# Substitutions in a minibinder against a mycobacterial glycosyltransferase

The target is 4,4'-diaponeurosporenoate glycosyltransferase from Mycobacteriaceae, possibly a single domain of it. The binder is a helical protein of 86 residues.

Target sequence: MTTIRHVEVVVPARNEQAHIGACLHSLRGSIAVLNAENPGVTGGITVVLNNCADGTLDVVGEFGVRVLTSGADCVGAVRQLGTADAINRARQAGVDTAELWIACTDADTVVPDDWLHRQIEFADSGLDAVIGTVTPGDVSPAIYESWLRHHDLTEGHDHVHGANLGFRADIYLRAGGFRDAESREDVGLVERIRARTQRWVATHQTSVLTSGRTESRVNGGFGTYIAGLEAEAN

Starting binder sequence: MKKEEKEEILEALEEARKMDKEEFLRFLERNSRFLKNPNIALRILVIALRYDEEAERRVLEILRREGYSRSEIRRMLFPVRYMRER

Folding the sequences together gives this model.
Amino acid sequence: MTTIRHVEVVVPARNEQAHIGACLHSLRGSIAVLNAENPGVTGGITVVLNNCADGTLDVVGEFGVRVLTSGADCVGAVRQLGTADAINRARQAGVDTAELWIACTDADTVVPDDWLHRQIEFADSGLDAVIGTVTPGDVSPAIYESWLRHHDLTEGHDHVHGANLGFRADIYLRAGGFRDAESREDVGLVERIRARTQRWVATHQTSVLTSGRTESRVNGGFGTYIAGLEAEAN
Amino acid sequence: MKKEEKEEILEALEEARKMDKEEFLRFLERNSRFLKNPNIALRILVIALRYDEEAERRVLEILRREGYSRSEIRRMLFPVRYMRER
Repeated sequence: MTTIRHVEVVVPARNEQAHIGACLHSLRGSIAVLNAENPGVTGGITVVLNNCADGTLDVVGEFGVRVLTSGADCVGAVRQLGTADAINRARQAGVDTAELWIACTDADTVVPDDWLHRQIEFADSGLDAVIGTVTPGDVSPAIYESWLRHHDLTEGHDHVHGANLGFRADIYLRAGGFRDAESREDVGLVERIRARTQRWVATHQTSVLTSGRTESRVNGGFGTYIAGLEAEAN
Repeated sequence: MKKEEKEEILEALEEARKMDKEEFLRFLERNSRFLKNPNIALRILVIALRYDEEAERRVLEILRREGYSRSEIRRMLFPVRYMRER
């Protein structure tokens, strides 16, 4: 088993001035726990700003993290840019791709403080990938209880979210990485990883909180589902 | 968990939303074996938010007695505390 030496968190962001601060704050907390529990493992954060027209850059600037920019038309290319940058920098620092862990989340997502540490425990147990779940994070406690009633008993997730993926960089490269032509770049990557290794887990132990409340023009979306739970709870 | 037992606890969870603090805490003491299921434990913890910090502390003590580690409890508290602060 190859020990992880560095973890890089890759965060695509497009017009997320309202959320990216909470995201980065939670990531700093998770890196602090990672460092405390795993002496000798380093952690970093790379934000990829994608066609932002709001104050997202200004908020990110307060955190002193690595910033890249992208004009790409799809999130797959944005994730690919950030991941490739992390791999190139790790190689130049003498960190082998088997010793590099990439953790993906989104700018509207808040992670628990043990998020990275738990992933590294999975990596230390021999896994190449950790496929996590998402939970609505901007709902009332009453709505969250209602959500748990509907989801808890089934584990009812289709189980691939770009907001919660972790993987060794070497398996990522063998799988061909994120592809910009895929409509579901996260699903496509996971399928290719699963085709190349049996060493992965789909787990709720690394669950993250993501925005569930949007005013959406598309009926049946996540925001519409949450609004229905709100009506039920009242 | 057995089918009858699961149905019993699901019915009790529906009634727990109507309980006052003392009824709720007595309910948990009588049904503490069901808290070994982490999903039931999480729902109970969310319901406890309706009362006060003492109720939350008492639920956490019961969870510790049922064998939950400090790290497991921290993970359960993460969404609960996030929602309380909003």

The site on the target includes a helical face carrying P141, Y144, E145, L148 and R149, the following loop from H151 to T154, and a neighboring patch around V110, P112, G137 and L209, bordered by H204 and Q205. All structures are computed, and every statement about binding rests on a prediction for the modelled interface, not on a measurement. Each variant is made from the best design so far and compared with it.

## The binder's contact helices

L42W, in binder helix 4, is predicted to impair binding. The original leucine rests against target L148, whereas the tryptophan variant cannot be placed reliably on the target. The large ring system may not fit this space.

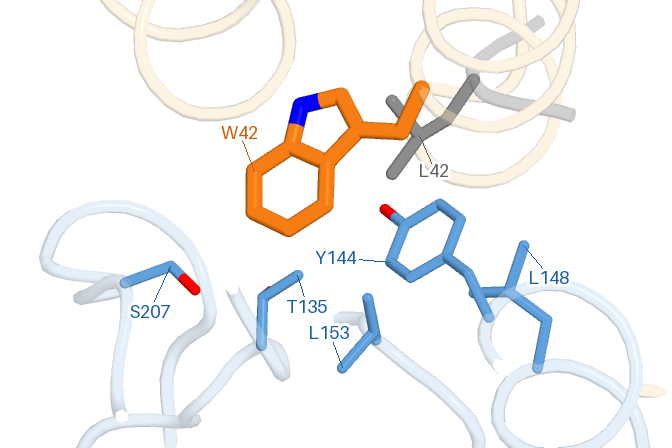
L42W near target Y144, L148 and L153, with the old side chain in gray, the new one in orange and target residues in blue. Only one of the repeated predictions is pictured each time, with dashes for its possible hydrogen bonds; a bond that most other predictions lack is treated as absent in the text.

R74H, in helix 6, leaves predicted binding essentially unchanged. The arginine has no persistent partner, while the histidine lies against target D113 and hydrogen bonds to it. This new contact brings no evident advantage, and the arginine stays.

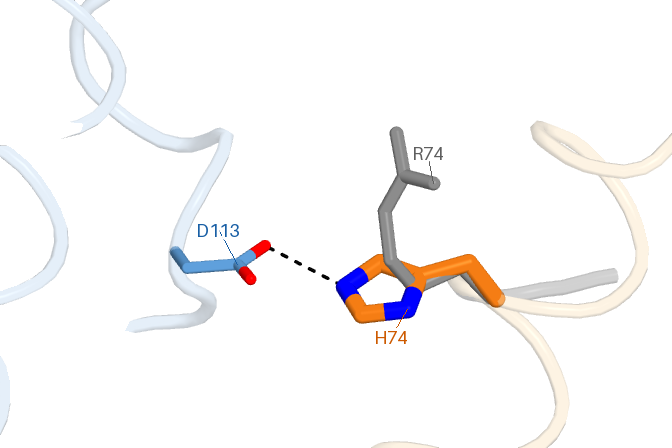
R74H beside target D113.

With R17K in helix 1, the binder is expected to perform about as before. Both side chains form a salt bridge with target E145 and sit near the like charge of target R149, so the exchange preserves the local electrostatics. Lysine adds packing against E145, but binder Y82 loses touch with target V110. The substitution is not kept.

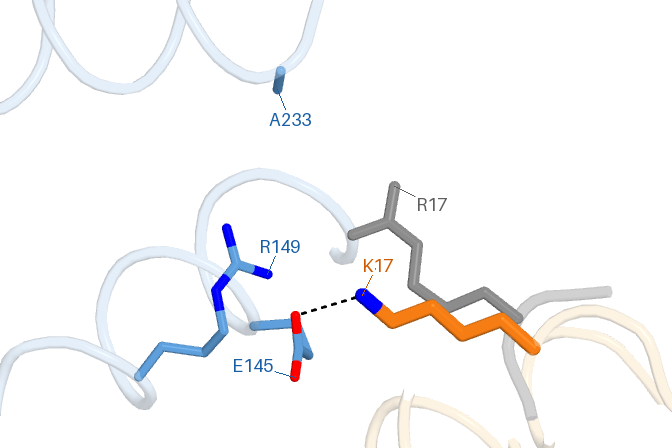
R17K with target E145 and R149.

The V46Y/Y82W variant is expected to be a much weaker binder. Originally, V46 in helix 4 nestles against target P141, Y144 and E145, and Y82 in helix 6 covers target V110, G137 and L209. With both enlarged, no dependable binding arrangement emerges. Crowding is plausible, but cannot be assigned to either position.

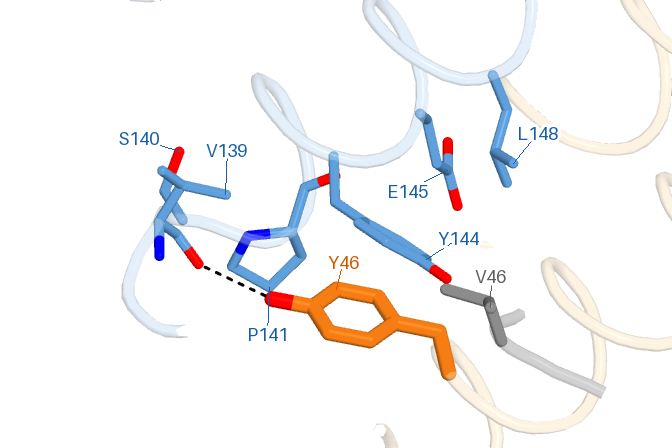
V46Y among target P141, Y144, E145 and L148.

## The region around the target's helical face

L42E is predicted to improve binding. Like leucine, the glutamate contacts target L148, but its carboxylate also accepts hydrogen bonds from target Y144 and H204. The position appears to suit a side chain with a nonpolar stem and a polar tip. Binder R75 also no longer lies near the like charge of target R118. This variant becomes the best design so far.

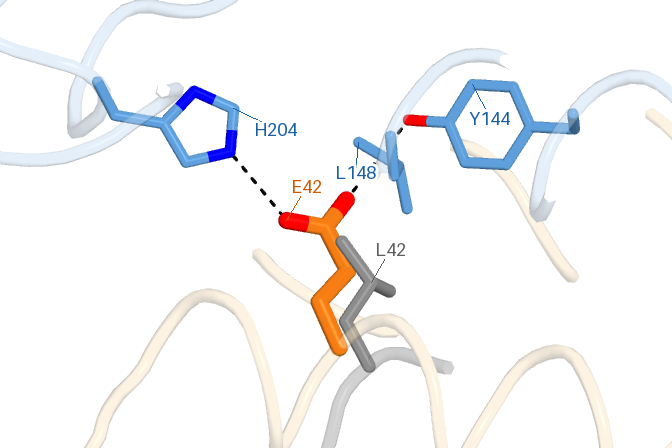
L42E with target Y144, L148 and H204.

Predicted binding is severely impaired by R43W in helix 4. The arginine lies across target E145, L148 and R149, pairing with the glutamate despite the nearby positive charge of R149. With tryptophan, the model finds no convincing complex. Either the rigid bulk or the lost salt bridge could be responsible.

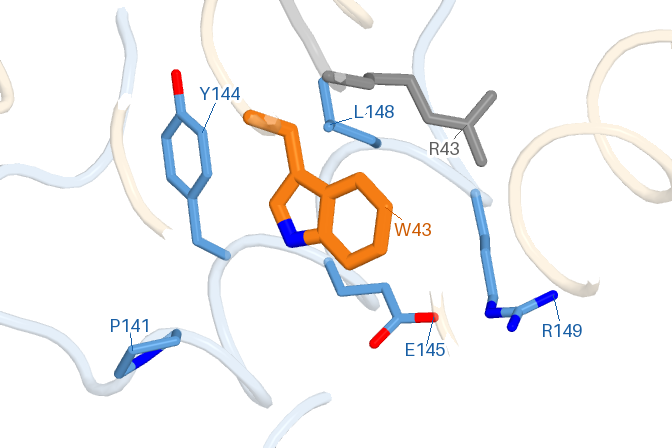
R43W facing target E145, L148 and R149.

L10F/R43A is expected to be a much stronger binder, and both substitutions are carried forward. In helix 1, L10 makes no lasting target contact, whereas F10 packs against target L148 and R149. A43 only grazes target E145 and L148, giving up the arginine's salt bridge but also its proximity to R149. Binder K6 now contacts R149 and hydrogen bonds to the target backbone at L148 and H151.

The smaller residue at 43 may let helix 1 settle onto the target, although this variant cannot divide the credit between the substitutions. It does suggest that bulk, more than the missing salt bridge, was the difficulty with R43W.

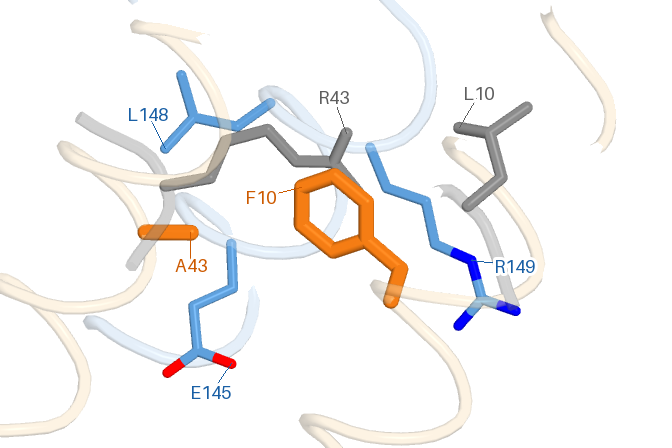
L10F and R43A beside target E145, L148 and R149.

N37D, in the loop before helix 4, is predicted to impair binding. Neither asparagine nor aspartate holds a contact with the target, but binder K6 loses its hydrogen bond to the backbone of target L148 and its packing against R149. The effect seems indirect, and the contacts do not reveal how it arises.

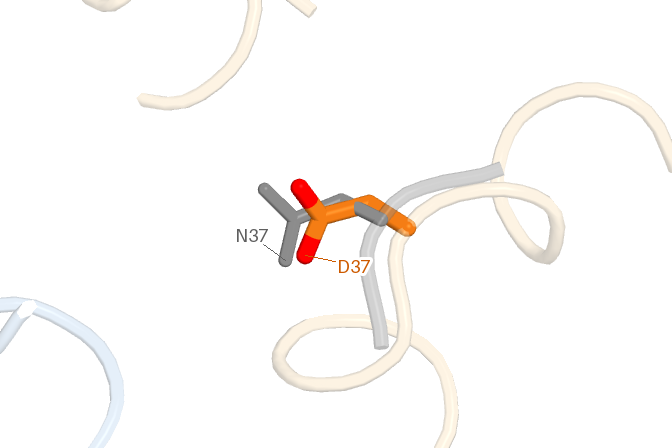
N37D, with no target residue close enough to be drawn.

## Helix 6 and the nonpolar patch

A much weaker binder is expected from P79V. Proline and valine both touch target Y144, so the local contact explains little. Elsewhere, binder E42 gains a hydrogen bond to target H204, but packing is lost between binder E42, V46 and M83 and target Y144, E145 and P141, respectively. Proline may shape helix 6 in a way that seats the wider interface.

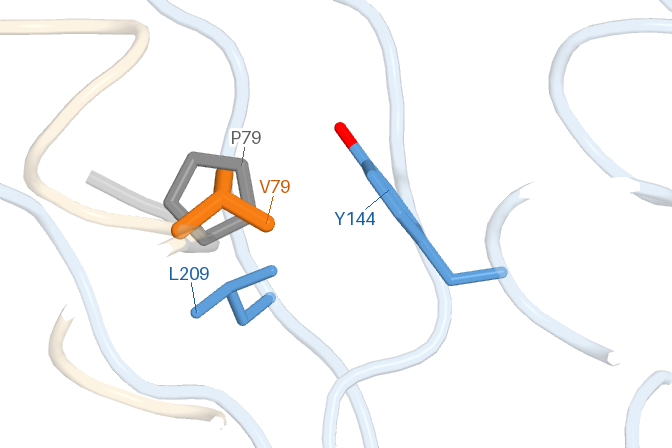
P79V next to target Y144 and L209.

Y82T is also predicted to impair binding greatly. The tyrosine ring spreads over target V110, G137 and L209, while the short threonine only brushes G137, D138 and L209. The binder seems to shift: its P38 and N39 gain contacts, but its K6 and E7 lose salt bridges with target D152 and R149. A broad ring probably suits this patch because the glycine, lacking a side chain, leaves surface to cover.

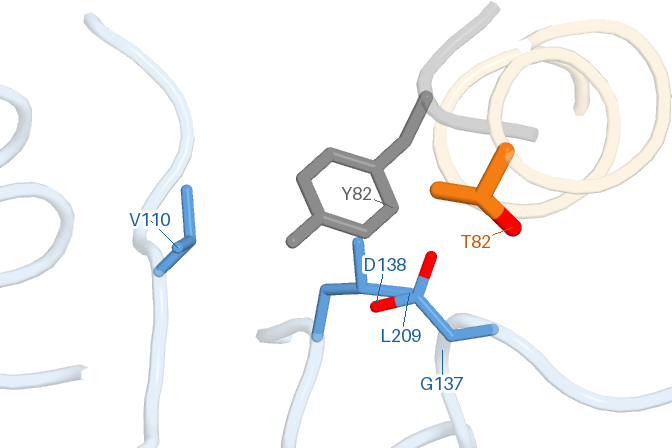
Y82T with target V110, G137, D138 and L209.

Combining the substitutions S71D/Y82T gives another large predicted loss of binding. At position 71 in helix 6, aspartate remains as marginally in contact with target R118 as serine was, and no salt bridge appears. T82 hydrogen bonds to the backbone of target D138 but does not reproduce the tyrosine's packing. Since Y82T alone suffices for a large predicted loss, the most that can be said of S71D is that it does not rescue it.

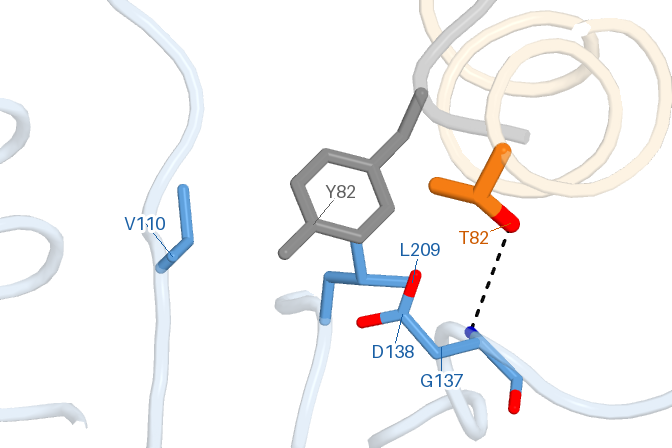
Y82T in the S71D/Y82T variant, near target V110, G137, D138 and L209.

## Helix 5 and the edge of helix 4

L63A, in helix 5, is expected to make a stronger binder and joins the best design so far. Neither leucine nor alanine has a steady partner on the target, and the contacts offer no explanation. A change in the binder's internal packing is one possibility.

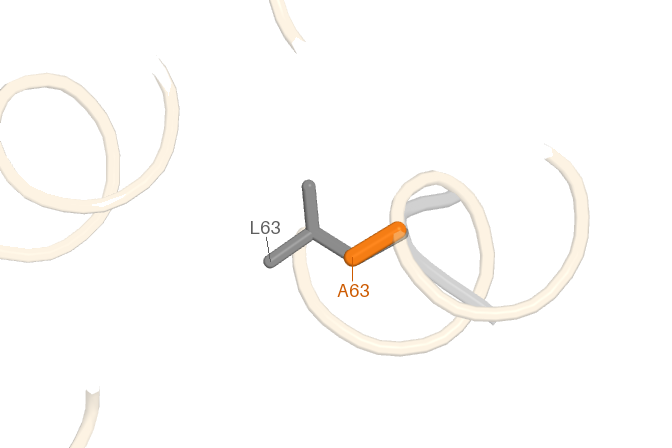
L63A, with no target residue within drawing range.

N39L, in helix 4, is predicted to impair binding. The asparagine lies against target L153 and hydrogen bonds to its backbone. Leucine contacts both L148 and L153 but has no polar group to make that bond. Although some contacts appear elsewhere, binder R75 also loses its hold on target H204. The exposed backbone of this target loop seems better served by an amide than by extra nonpolar surface.

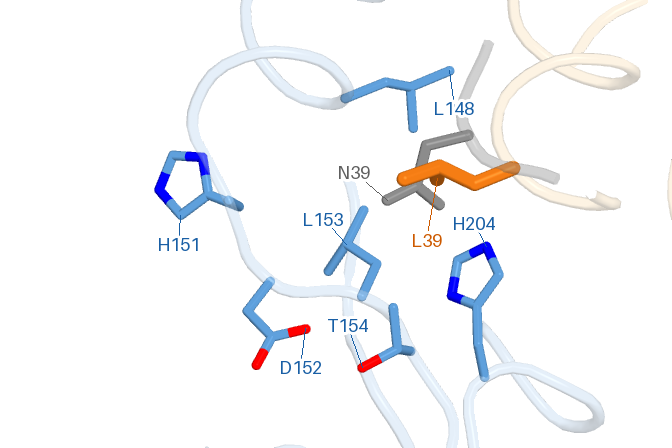
N39L beside target L148 and the loop from H151 to T154.

## Contacts around target Y144 and L148

The F10E/L49I variant is expected to be a far weaker binder. E10 keeps only a glancing contact with target R149, in place of the phenylalanine's packing against L148 and R149, and binder K6 loses its hydrogen bonds to the target backbone. In helix 4, I49 gives up the leucine's marginal contact with target P141. The larger change in contacts points to position 10, but the substitutions are not separated here.

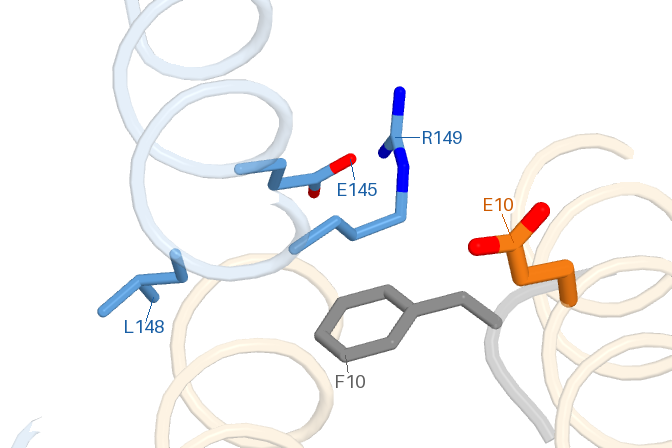
F10E facing target E145, L148 and R149.

On its own, F10A is predicted to impair binding sharply. Without the ring against target L148 and R149, the binder has no well-defined position on the target. This isolates F10 as important in the design carrying A43. Leucine, glutamate and alanine all lack the ring's steady packing, suggesting that this position needs a broad nonpolar face.

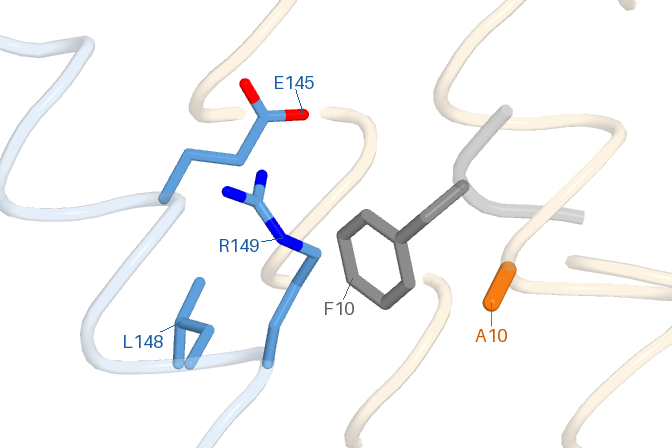
F10A near target E145, L148 and R149.

M83L, in helix 6, is expected to yield a much weaker binder despite its conservative chemistry. Methionine reaches target P141 and Y144, whereas leucine contacts V139 and Y144. Binder E42 also stops packing against Y144, and binder R75 trades target H204 for the backbone of Q205. The longer, unbranched methionine may fit where leucine forces an adjustment.

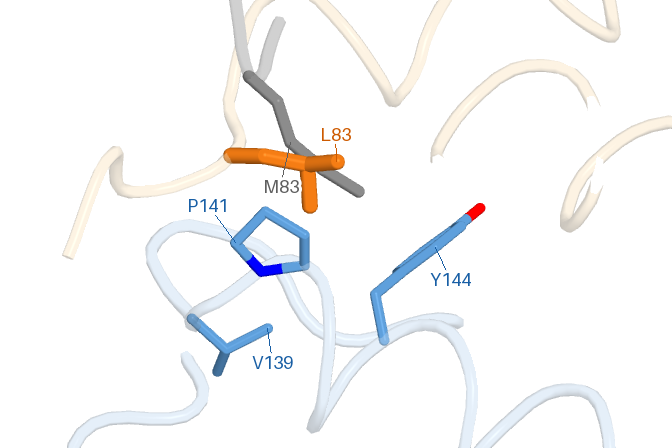
M83L with target V139, P141 and Y144.

E42L, which restores the starting residue, is predicted to impair binding considerably. Leucine retains the contact with target L148 but loses the glutamate's hydrogen bond and packing with Y144. Binder V46 and I47 also lose contact with target E145, and binder R75 loses its hydrogen bond to H204. Together with L42E and L42W, this supports a polar tip at position 42.

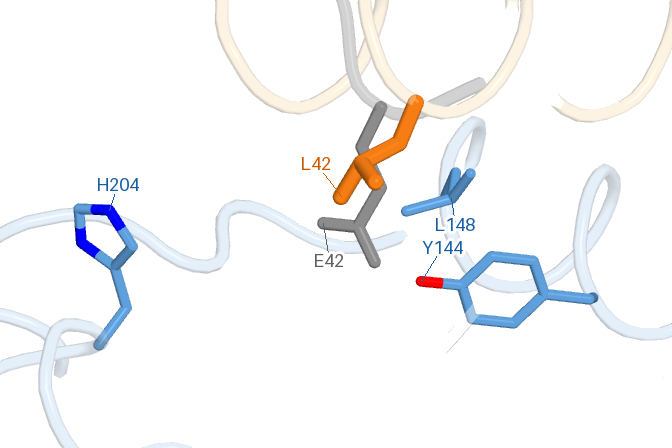
E42L with target Y144, L148 and H204.

## The resulting interface

The best design overall carries L10F/L42E/R43A/L63A. It is expected to be a much stronger binder than the starting design, and its interface is modelled with confidence.

Final binder sequence: MKKEEKEEIFEALEEARKMDKEEFLRFLERNSRFLKNPNIAEAILVIALRYDEEAERRVLEIARREGYSRSEIRRMLFPVRYMRER

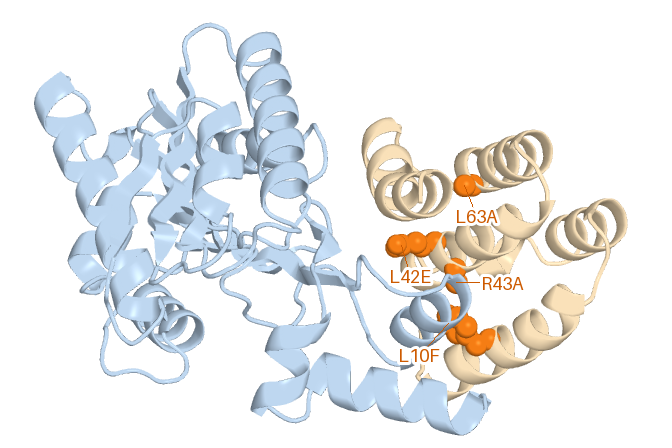
The final complex, with the target in pale blue, the binder in pale orange and side chains that differ from the start as orange spheres.

The predictions favor a binder that covers the target's helical face and the adjacent nonpolar patch together. On the helical face, they favor an aromatic ring at binder position 10 against target L148 and R149, in combination with a small residue at 43. Glutamate is preferred at 42, where it both packs against and hydrogen bonds to target Y144, and asparagine at 39, facing the backbone of target L153. Binder V46 fills the space by target P141, Y144 and E145.

On helix 6, the predictions favor tyrosine at 82 over target V110, G137 and L209, proline at 79 and flexible methionine at 83. Binder F78 also covers the patch, although it was never varied. Around these contacts, binder E7 and E14 pair with target R149, binder K6 bonds to the target backbone, and either arginine or lysine at 17 pairs with target E145. Away from the interface, alanine is favored at 63 for reasons that remain unclear.

The predictions argue against tryptophan at 42 or 43, enlarging 46 and 82 together, shrinking the rings at 10 or 82, aspartate at 37, and replacing the hydrogen-bonding side chains at 39 or 42 with leucine.